# Mutation by Mutation Against a DUF3127 Domain

The target is a DUF3127 domain-containing protein from Pseudomonadota, and the binder is a nanobody.

Target sequence: MAVLEGNVAFVNLDEHEVYQGQSTGKYSLVLSLESADADKLAEQGVKLREYEGTKQRKFASKYDVPLFDAEGMDFNGRLTRGSKVRIAYQEGQEHPVHGVSTYLNKVKVLELAEAADGGGDF

Starting binder sequence: QVQLVESGGGLVQPRGSLRLSCAASGFIFGDYAWSWYRQAPGKEREMVSTIDLWLGSINYSDSVKGRFTISRDNAKNTVYLHMNSLKPEDTAVYYCNAYDDDSNPWGQGTQVTVSS

Predicted starting complex, target first:
Amino acid sequence: MAVLEGNVAFVNLDEHEVYQGQSTGKYSLVLSLESADADKLAEQGVKLREYEGTKQRKFASKYDVPLFDAEGMDFNGRLTRGSKVRIAYQEGQEHPVHGVSTYLNKVKVLELAEAADGGGDF
Amino acid sequence: QVQLVESGGGLVQPRGSLRLSCAASGFIFGDYAWSWYRQAPGKEREMVSTIDLWLGSINYSDSVKGRFTISRDNAKNTVYLHMNSLKPEDTAVYYCNAYDDDSNPWGQGTQVTVSS
Repeated sequence: MAVLEGNVAFVNLDEHEVYQGQSTGKYSLVLSLESADADKLAEQGVKLREYEGTKQRKFASKYDVPLFDAEGMDFNGRLTRGSKVRIAYQEGQEHPVHGVSTYLNKVKVLELAEAADGGGDF
Repeated sequence: QVQLVESGGGLVQPRGSLRLSCAASGFIFGDYAWSWYRQAPGKEREMVSTIDLWLGSINYSDSVKGRFTISRDNAKNTVYLHMNSLKPEDTAVYYCNAYDDDSNPWGQGTQVTVSS
């Protein structure tokens, strides 16, 4: 089981991810990764996508994914885009087209992002 | 269990067109990768086309580029191979493959025969 930190780009951990109106049958988390971590995954055969110069990877599970707060207690809120997290994940077998699979085991919420509201003015 | 069923094969004249279908059961469309392969008599199975929705990529072998198009219908959980400008060299059994991290099913194949 490996550990990785990143920022939440997309999250489907309360319900299965839906793609064009249909359930995928899986929970998922897409992380934006720093270059060093992205390079490390790529060296292991994990394929990444690019979004506006940032490398991203999806981690998925067909099972419920437990979430914890920064102190290691059960996380009872809703994980939001932009939040900083640490995940535990496992790598699977390599597929000729898809590369090495990444399965999500658990999530620690290190820093929960606030919802955008127009912000204060200074 | 996930099952893939190919259909749409048959006998067609040179420069003709054909549409193959690959329908999945027990599979939620929009997973990671779908591929078409083919195997002609006495030859090894070869990749024809792939579609990977996560990576946003579509690929074709050089032998079919510009003639074949892979596409999908999410509502029907089905992937298609649109084959145009068919040649006798395209005669083969065509197989569908899918991959979603948990399974790597193959269909039983559908025969395409292009008359010489």

The structures and the binding outcomes below were all computed, not measured, and any of them could be wrong. Residues are numbered sequentially along each chain.

## 1. D to A at position 100

The first mutation fell in the binder's third binding loop, CDR3. In the starting design, D100 made a hydrogen bond through its backbone to the target's K26. Alanine keeps the backbone but removes the acidic side chain.

Predicted binding by the D100A variant trailed that of the incumbent, which stayed as it was. The model gave no reliable pose for A100, so its contacts cannot be read. One plausible reason is charge: an aspartate suits the neighborhood of a lysine, and alanine has no charge to offer.

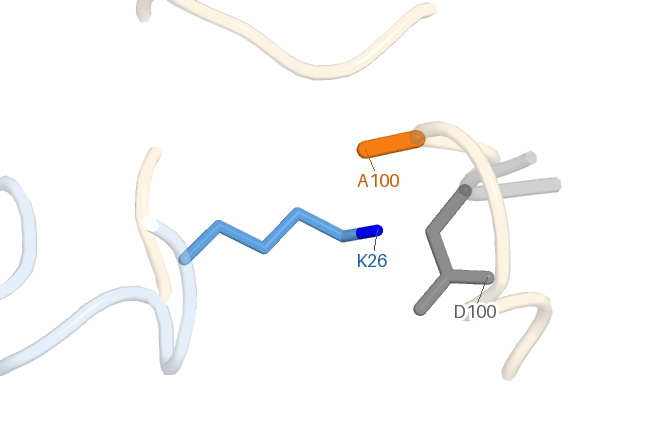
Close-up of D to A at position 100, with the old side chain in gray, the new one in orange and the target's K26 in blue. Each close-up shows one of several predicted models, with close polar atoms joined by dashes; a bond that most other predictions lack is treated as absent in the text.

## 2. D to T at position 100

The same binder residue was changed again, this time to threonine, which is polar but uncharged. As before, the residue being replaced was the D100 whose backbone bonded to the target's K26.

Summary for D100T: a large predicted setback, and the incumbent was kept. Again no trustworthy pose emerged. The result fits the same inference, that a negative charge is useful near K26 and that polarity alone does not replace it.

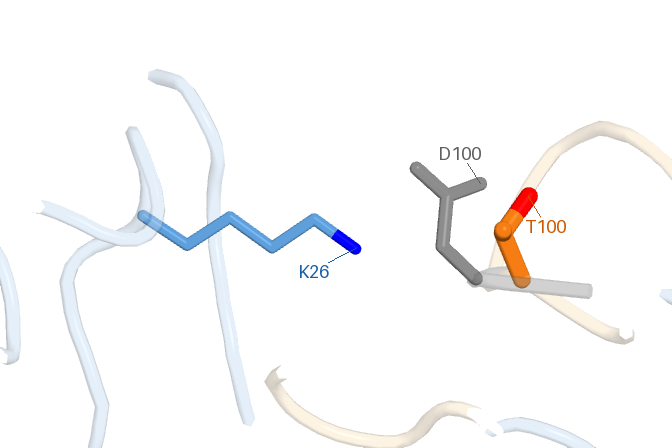
Close-up of D to T at position 100, with the target's K26.

## 3. Y to F at position 99

One residue earlier in CDR3, the binder's Y99 packed against the target's H95 and H98 and hydrogen-bonded to its S101. Phenylalanine keeps the aromatic ring but lacks the hydroxyl, so that hydrogen bond had to go.

The binder carrying Y99F was predicted to outperform the incumbent, and it became the new one. F99 now packed along the target's Q93, E94, H95 and H98. Elsewhere, the binder's M47 gained contact with the target's V97 and D52 gained a hydrogen bond to H98, while A33 lost its contact with V97. A likely reason is that a purely nonpolar side chain suits this spot better than one with a hydroxyl.

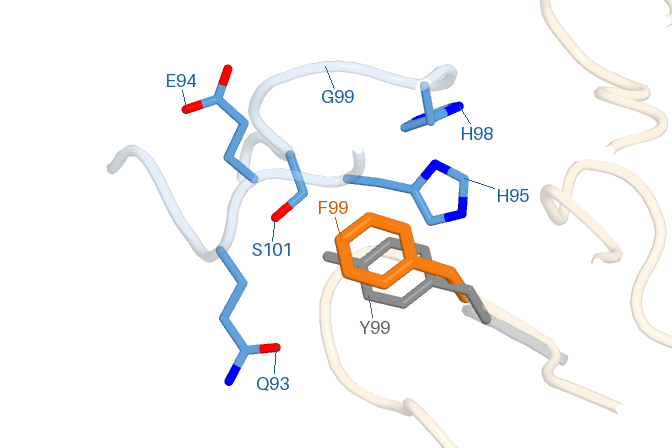
Close-up of Y to F at position 99, with the target's Q93, E94, H95, H98, G99 and S101.

## 4. L to H at position 55

L55 sits in the second binding loop, CDR2, where it rested on the target's K47. Histidine replaces its greasy side chain with a polar ring that can carry a positive charge.

Binding by the L55H variant was predicted to fall far short of the incumbent's, so the mutation was dropped. No dependable pose was found for H55. Leucine can lie along the carbon chain of a lysine, whereas histidine is more polar and may add positive charge beside one; that is a reasonable guess at the cause.

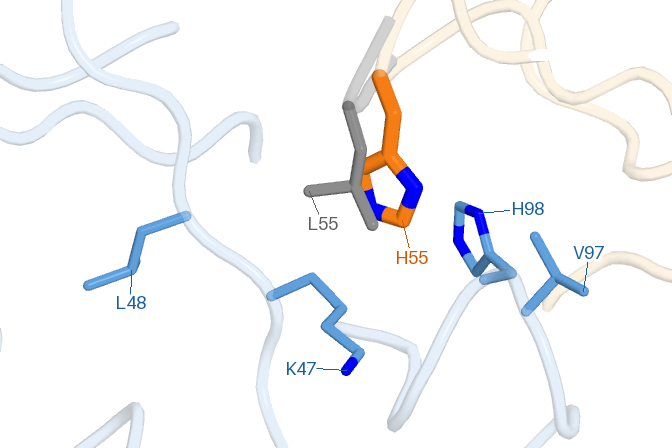
Close-up of L to H at position 55, with the target's K47, L48, V97 and H98.

## 5. S to M at position 57

Also in CDR2, the binder's S57 made only slight contact with the target's V97. Methionine is longer and nonpolar, with more surface to bury if a partner lies within reach.

Summary for S57M: a neutral change, by prediction, and the incumbent stayed in place. M57 found no lasting contact with the target. Around it, the binder's L55 gained packing on H98 while D52 and W54 lost theirs. A side chain that finds no partner would be expected to change little.

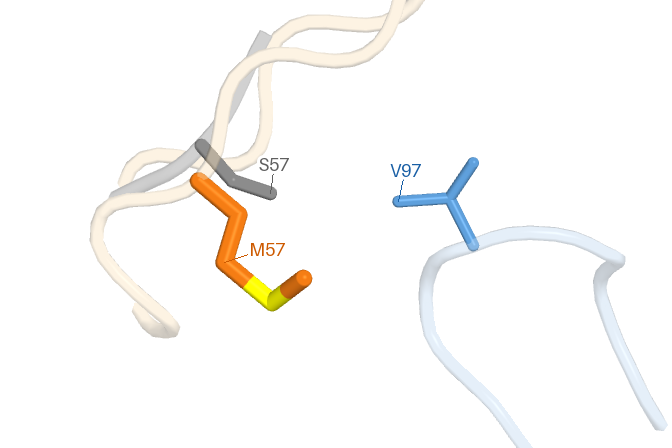
Close-up of S to M at position 57, with the target's V97.

## 6. G to P at position 30 and D to M at position 52

Two mutations were made together. G30, in the first binding loop, CDR1, only brushed the target's Y19. D52, in CDR2, hydrogen-bonded to the target's H98 and packed against it.

The binder carrying both mutations was predicted to outperform the incumbent and replaced it. P30 now packed on Y19, and M52 kept its packing on H98 without the hydrogen bond. The whole pose shifted, bringing the binder's F27 onto Y19 and Q22 and its F29 onto Y19. D31 moved away from the target's E17, a like charge, but also from K58, and W54 left H98. The added nonpolar contact around Y19 may explain the gain, but the pair was tested only together, so neither mutation can claim it.

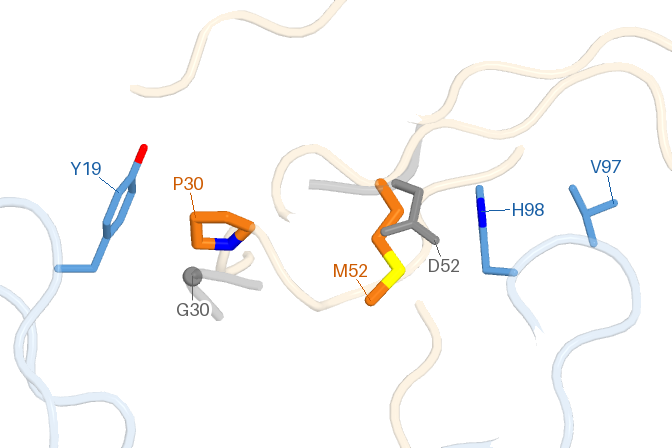
Close-up of G to P at position 30 and D to M at position 52, with the target's Y19, V97 and H98.

## 7. A to I at position 33 and F to Y at position 99

This pair enlarged one side chain and restored the hydroxyl at another. In the incumbent, A33 in CDR1 packed on the target's H95 and H98, and F99 packed on Q93 and H95.

Predicted binding by the A33I and F99Y variant trailed that of the incumbent, which was retained. I33 kept both histidine contacts, but Y99 had no steady contact left. The binder's T50 also lost H95, and the backbone of D101 lost its hydrogen bond to Q93. This is consistent with position 99 preferring a nonpolar side chain, though the bulkier isoleucine may share the blame.

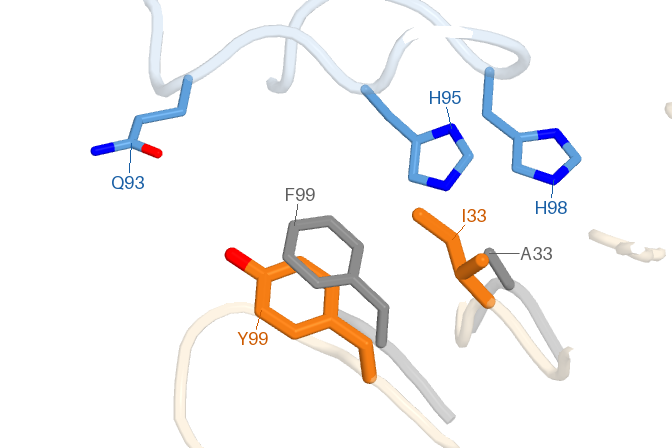
Close-up of A to I at position 33 and F to Y at position 99, with the target's Q93, H95 and H98.

## 8. F to Y at position 29 and L to P at position 55

Both mutations struck nonpolar contacts. F29, in CDR1, packed across the target's Y19, Q22, S23 and T24. L55, in CDR2, packed on K47, L48 and H98.

Summary for F29Y with L55P: a large predicted setback, and neither was carried forward. Y29 gained a side-chain hydrogen bond to the backbone of T24, but it now packed only on T24 and K26. P55 touched K47 and R49. The pose shifted too, and the binder's D31 lost its salt bridge with K58. The new hydrogen bond probably did not repay the lost nonpolar packing, but the trial cannot say which mutation cost more.

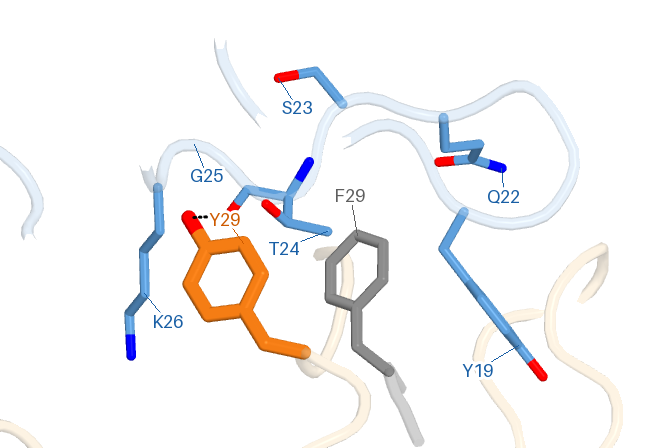
Close-up of F to Y at position 29, with the target's Y19, Q22, S23, T24, G25 and K26.

## 9. S to R at position 35

S35 lies at the end of CDR1, where it made slight contact with the target's H95. Arginine is far larger and positively charged.

The binder carrying S35R was predicted to do far worse than the incumbent, which stayed. The model offered no reliable pose. The likeliest problem is size, charge or both, in a place occupied by a small, neutral side chain.

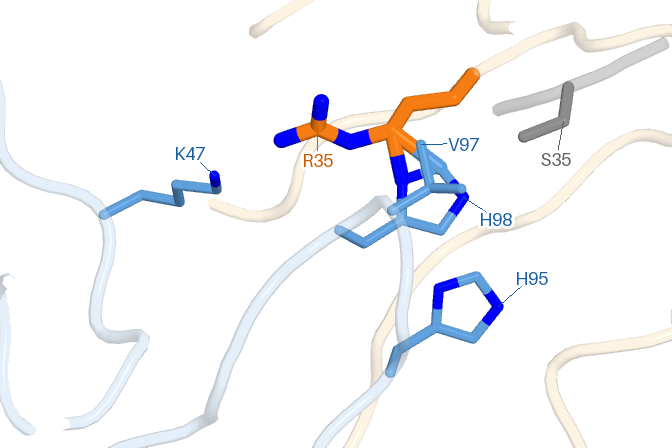
Close-up of S to R at position 35, with the target's K47, H95, V97 and H98.

## 10. D to T at position 101

In CDR3, D101 was richly connected. It packed on the target's G92, Q93 and Y103, and its side chain hydrogen-bonded to S101, Y103 and the backbone of Q93. Its own backbone bonded to Q93 as well.

Binding by the D101T variant was predicted to resemble that of the incumbent, so nothing changed hands. T101 kept only packing on S101, and the neighboring D102 lost its salt bridge with the target's K62. The contacts do not explain why so large a loss appeared to cost so little.

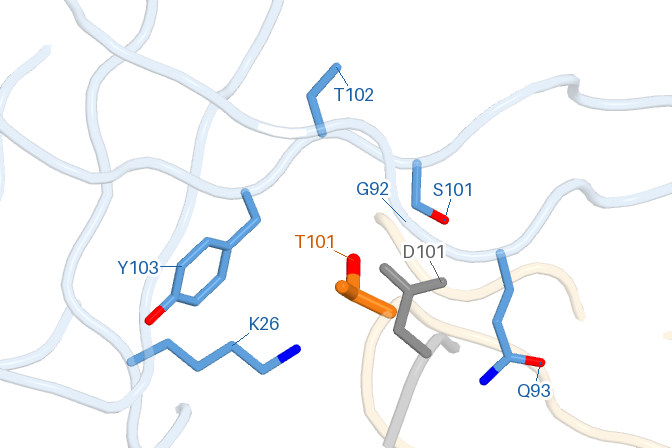
Close-up of D to T at position 101, with the target's K26, G92, Q93, S101, T102 and Y103.

## 11. W to S at position 54

W54, in CDR2, spread its large ring system over the target's V30, R49, Q56, R57 and K58. Serine is small and polar.

Summary for W54S: a large setback in the predictions, and the tryptophan was kept. S54 made only slight contact with Y19. The binder's F29 also lost Y19 and Q22, and D31 lost its salt bridge with K58. The likely cause is the loss of a broad aromatic surface that serine cannot replace.

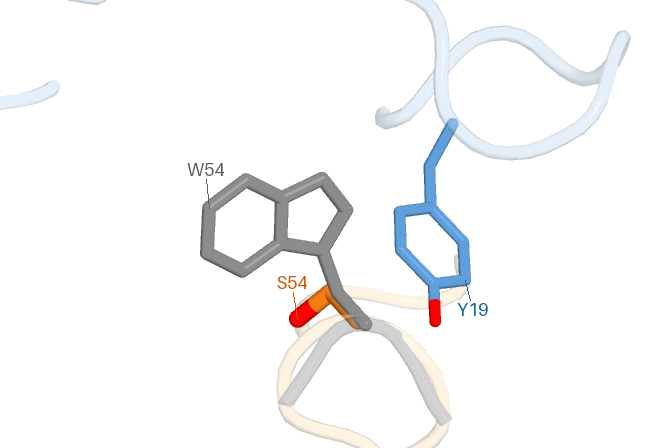
Close-up of W to S at position 54, with the old binder laid onto the new pose and the target's Y19 drawn.

## 12. S to T at position 35

Position 35 was revisited with a gentler swap. S35 still made slight contact with the target's H95, and threonine adds just one methyl group.

The binder carrying S35T was predicted to match the incumbent, which was kept. T35 lightly touched V97 instead. Around it contacts were traded: the binder's F99 gained H98 and D101 gained S101, while A33 and T50 lost H95. One small, neutral side chain replacing another would be expected to matter little.

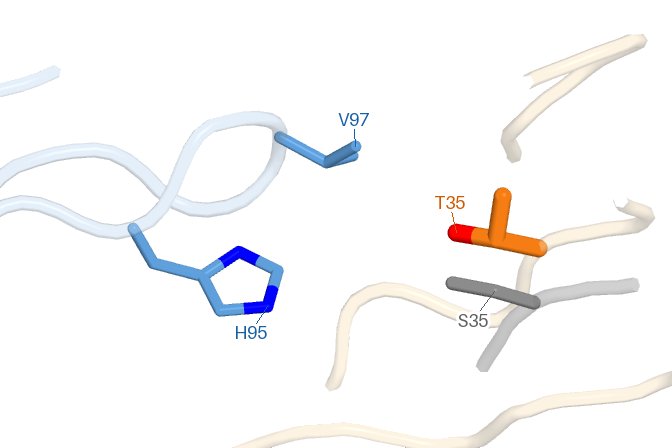
Close-up of S to T at position 35, with the target's H95 and V97.

## 13. P to V at position 30

P30, in CDR1, packed on the target's Y19. Valine is also nonpolar, but it lacks proline's rigid ring.

Binding by the P30V variant was predicted to fall far below that of the incumbent, so the proline remained. V30 still packed on Y19. The losses lay elsewhere: the binder's F29 let go of Y19 and Q22, and D101 lost its backbone hydrogen bond to Q93. Proline's stiffness may help the loop hold F29 in place, though that is only an inference.

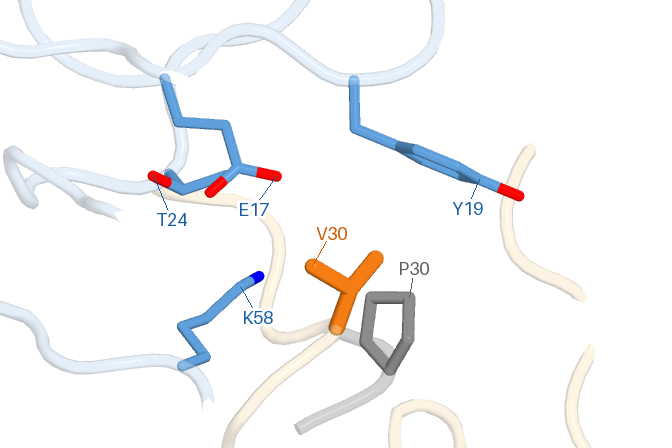
Close-up of P to V at position 30, with the target's E17, Y19, T24 and K58.

## 14. F to V at position 99

In the incumbent, F99 packed on the target's Q93 and H95. Valine is nonpolar too, but smaller and without an aromatic ring.

Summary for F99V: a predicted improvement, and the variant became the incumbent. V99 packed on H95 and H98. The binder's D31 regained packing on K58, though it again sat near the like-charged E17, and D101 gained S101. A33 and T50 lost H95, and M47 lost V97. The result fits a preference for nonpolar side chains here, but the mixed contacts do not show why valine ranked above phenylalanine.

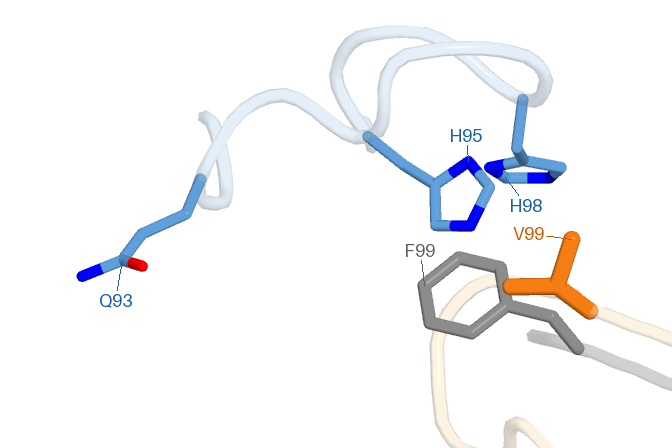
Close-up of F to V at position 99, with the target's Q93, H95 and H98.

## 15. F to Y at position 27

F27, in CDR1, packed on the target's Y19, Q20 and Q22. Tyrosine keeps the ring and adds a hydroxyl.

The binder carrying F27Y was predicted to underperform the incumbent, and the phenylalanine stayed. Y27 held Y19 and Q22 and gained a hydrogen bond to Q20, while the binder's D31 moved away from both E17 and K58. The cost of burying a polar hydroxyl may have outweighed the new bond.

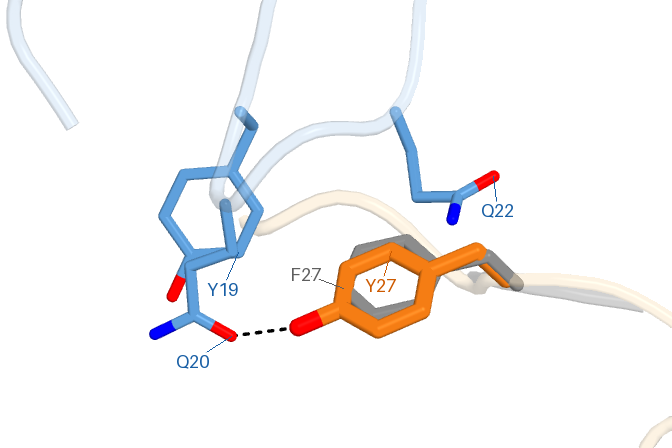
Close-up of F to Y at position 27, with the target's Y19, Q20 and Q22.

## 16. F to Y at position 27 and Y to R at position 32

The previous mutation returned with a partner. F27 packed on the target's Y19, Q20 and Q22, while Y32, also in CDR1, had no steady contact with the target.

Predicted binding by the F27Y and Y32R variant trailed that of the incumbent by a wide margin, so both were rejected. Y27 now packed on Q22 and T24. R32 sat near K26, another positive charge, and the binder's D100 lost its salt bridge with that same lysine. Repulsion between like charges is a likely contributor, but this pair alone cannot divide the blame.

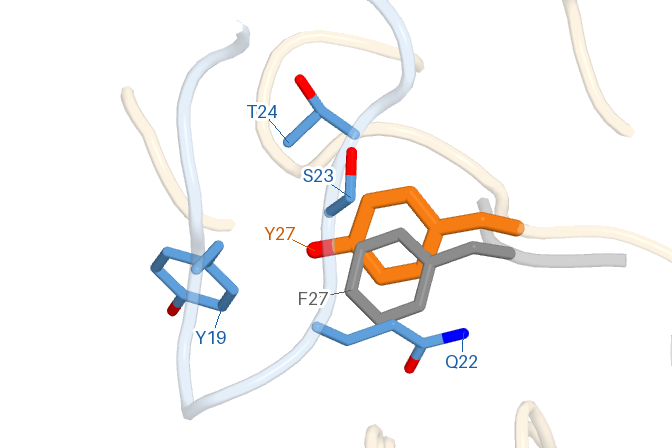
Close-up of F to Y at position 27, with the old binder laid onto the new pose and the target's Y19, Q22, S23 and T24 drawn.

## 17. Y to R at position 32

Here the arginine was tried alone, again replacing a tyrosine with no steady contact with the target.

Summary for Y32R: a large predicted setback, and the incumbent stood. R32 hydrogen-bonded to the target's H98 and S101 and packed on H98, yet it also lay close to the positively charged K26 and R57. Charge repulsion probably outweighed the new contacts. The arginine was thus enough for a large predicted loss without F27Y.

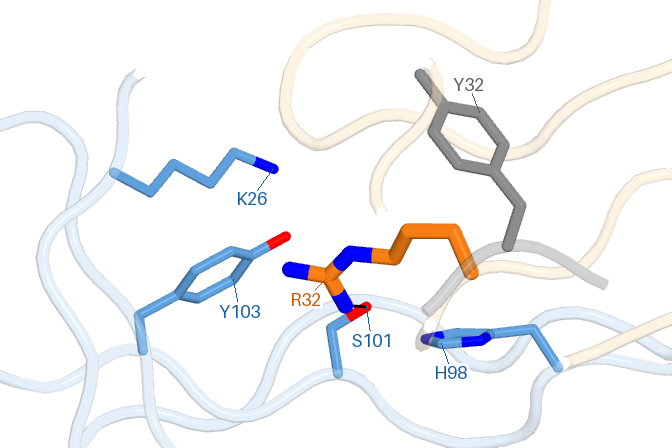
Close-up of Y to R at position 32, with the target's K26, H98, S101 and Y103.

## The final design

The overall best was the incumbent from trial 14, which carries G30P, D52M and Y99V relative to the start. It was predicted to bind far better than the starting design.

Final binder sequence: QVQLVESGGGLVQPRGSLRLSCAASGFIFPDYAWSWYRQAPGKEREMVSTIMLWLGSINYSDSVKGRFTISRDNAKNTVYLHMNSLKPEDTAVYYCNAVDDDSNPWGQGTQVTVSS

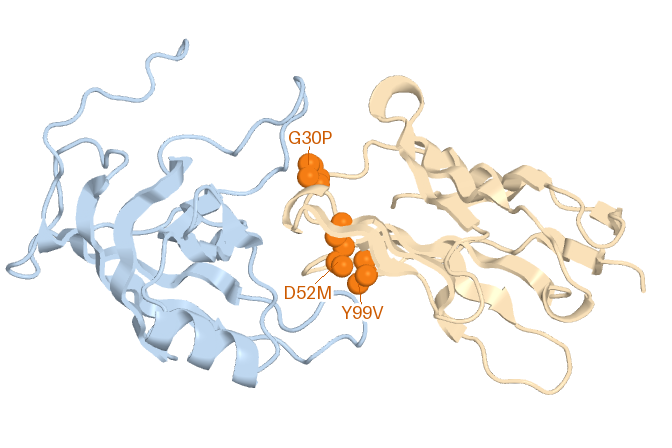
The whole final complex, with the target in pale blue, the binder in pale orange and the side chains that differ from the start as orange spheres.

## What this target wants from a binder

The predictions favor a broad nonpolar surface on CDR1 and CDR2. F27 and F29 meet the target around Y19 and Q22, and W54 covers V30, R49, Q56, R57 and K58. Tyrosine at 27 was predicted to be worse, and serine at 54 far worse; tyrosine at 29 failed only alongside another mutation. Proline is favored over valine at 30, while its advantage over glycine was seen only together with D52M. Leucine at 55 is favored over histidine, with proline there tested only in a pair.

In CDR3, position 99 favors a nonpolar side chain against H95 and H98, with valine ahead of phenylalanine and phenylalanine ahead of tyrosine. Next to it, an aspartate at 100 suits K26, and both uncharged replacements were predicted to be worse. D101 looks well connected, yet threonine did about as well there, so a rich set of contacts does not prove that a residue is essential.

What to avoid is added positive charge near K26 and R57, as arginine at 32 showed, and a large charged side chain at 35, where serine and threonine were about equal. A new hydrogen bond is not enough to recommend a mutation: tyrosine at 27 and arginine at 32 each gained at least one and were still predicted to bind less well.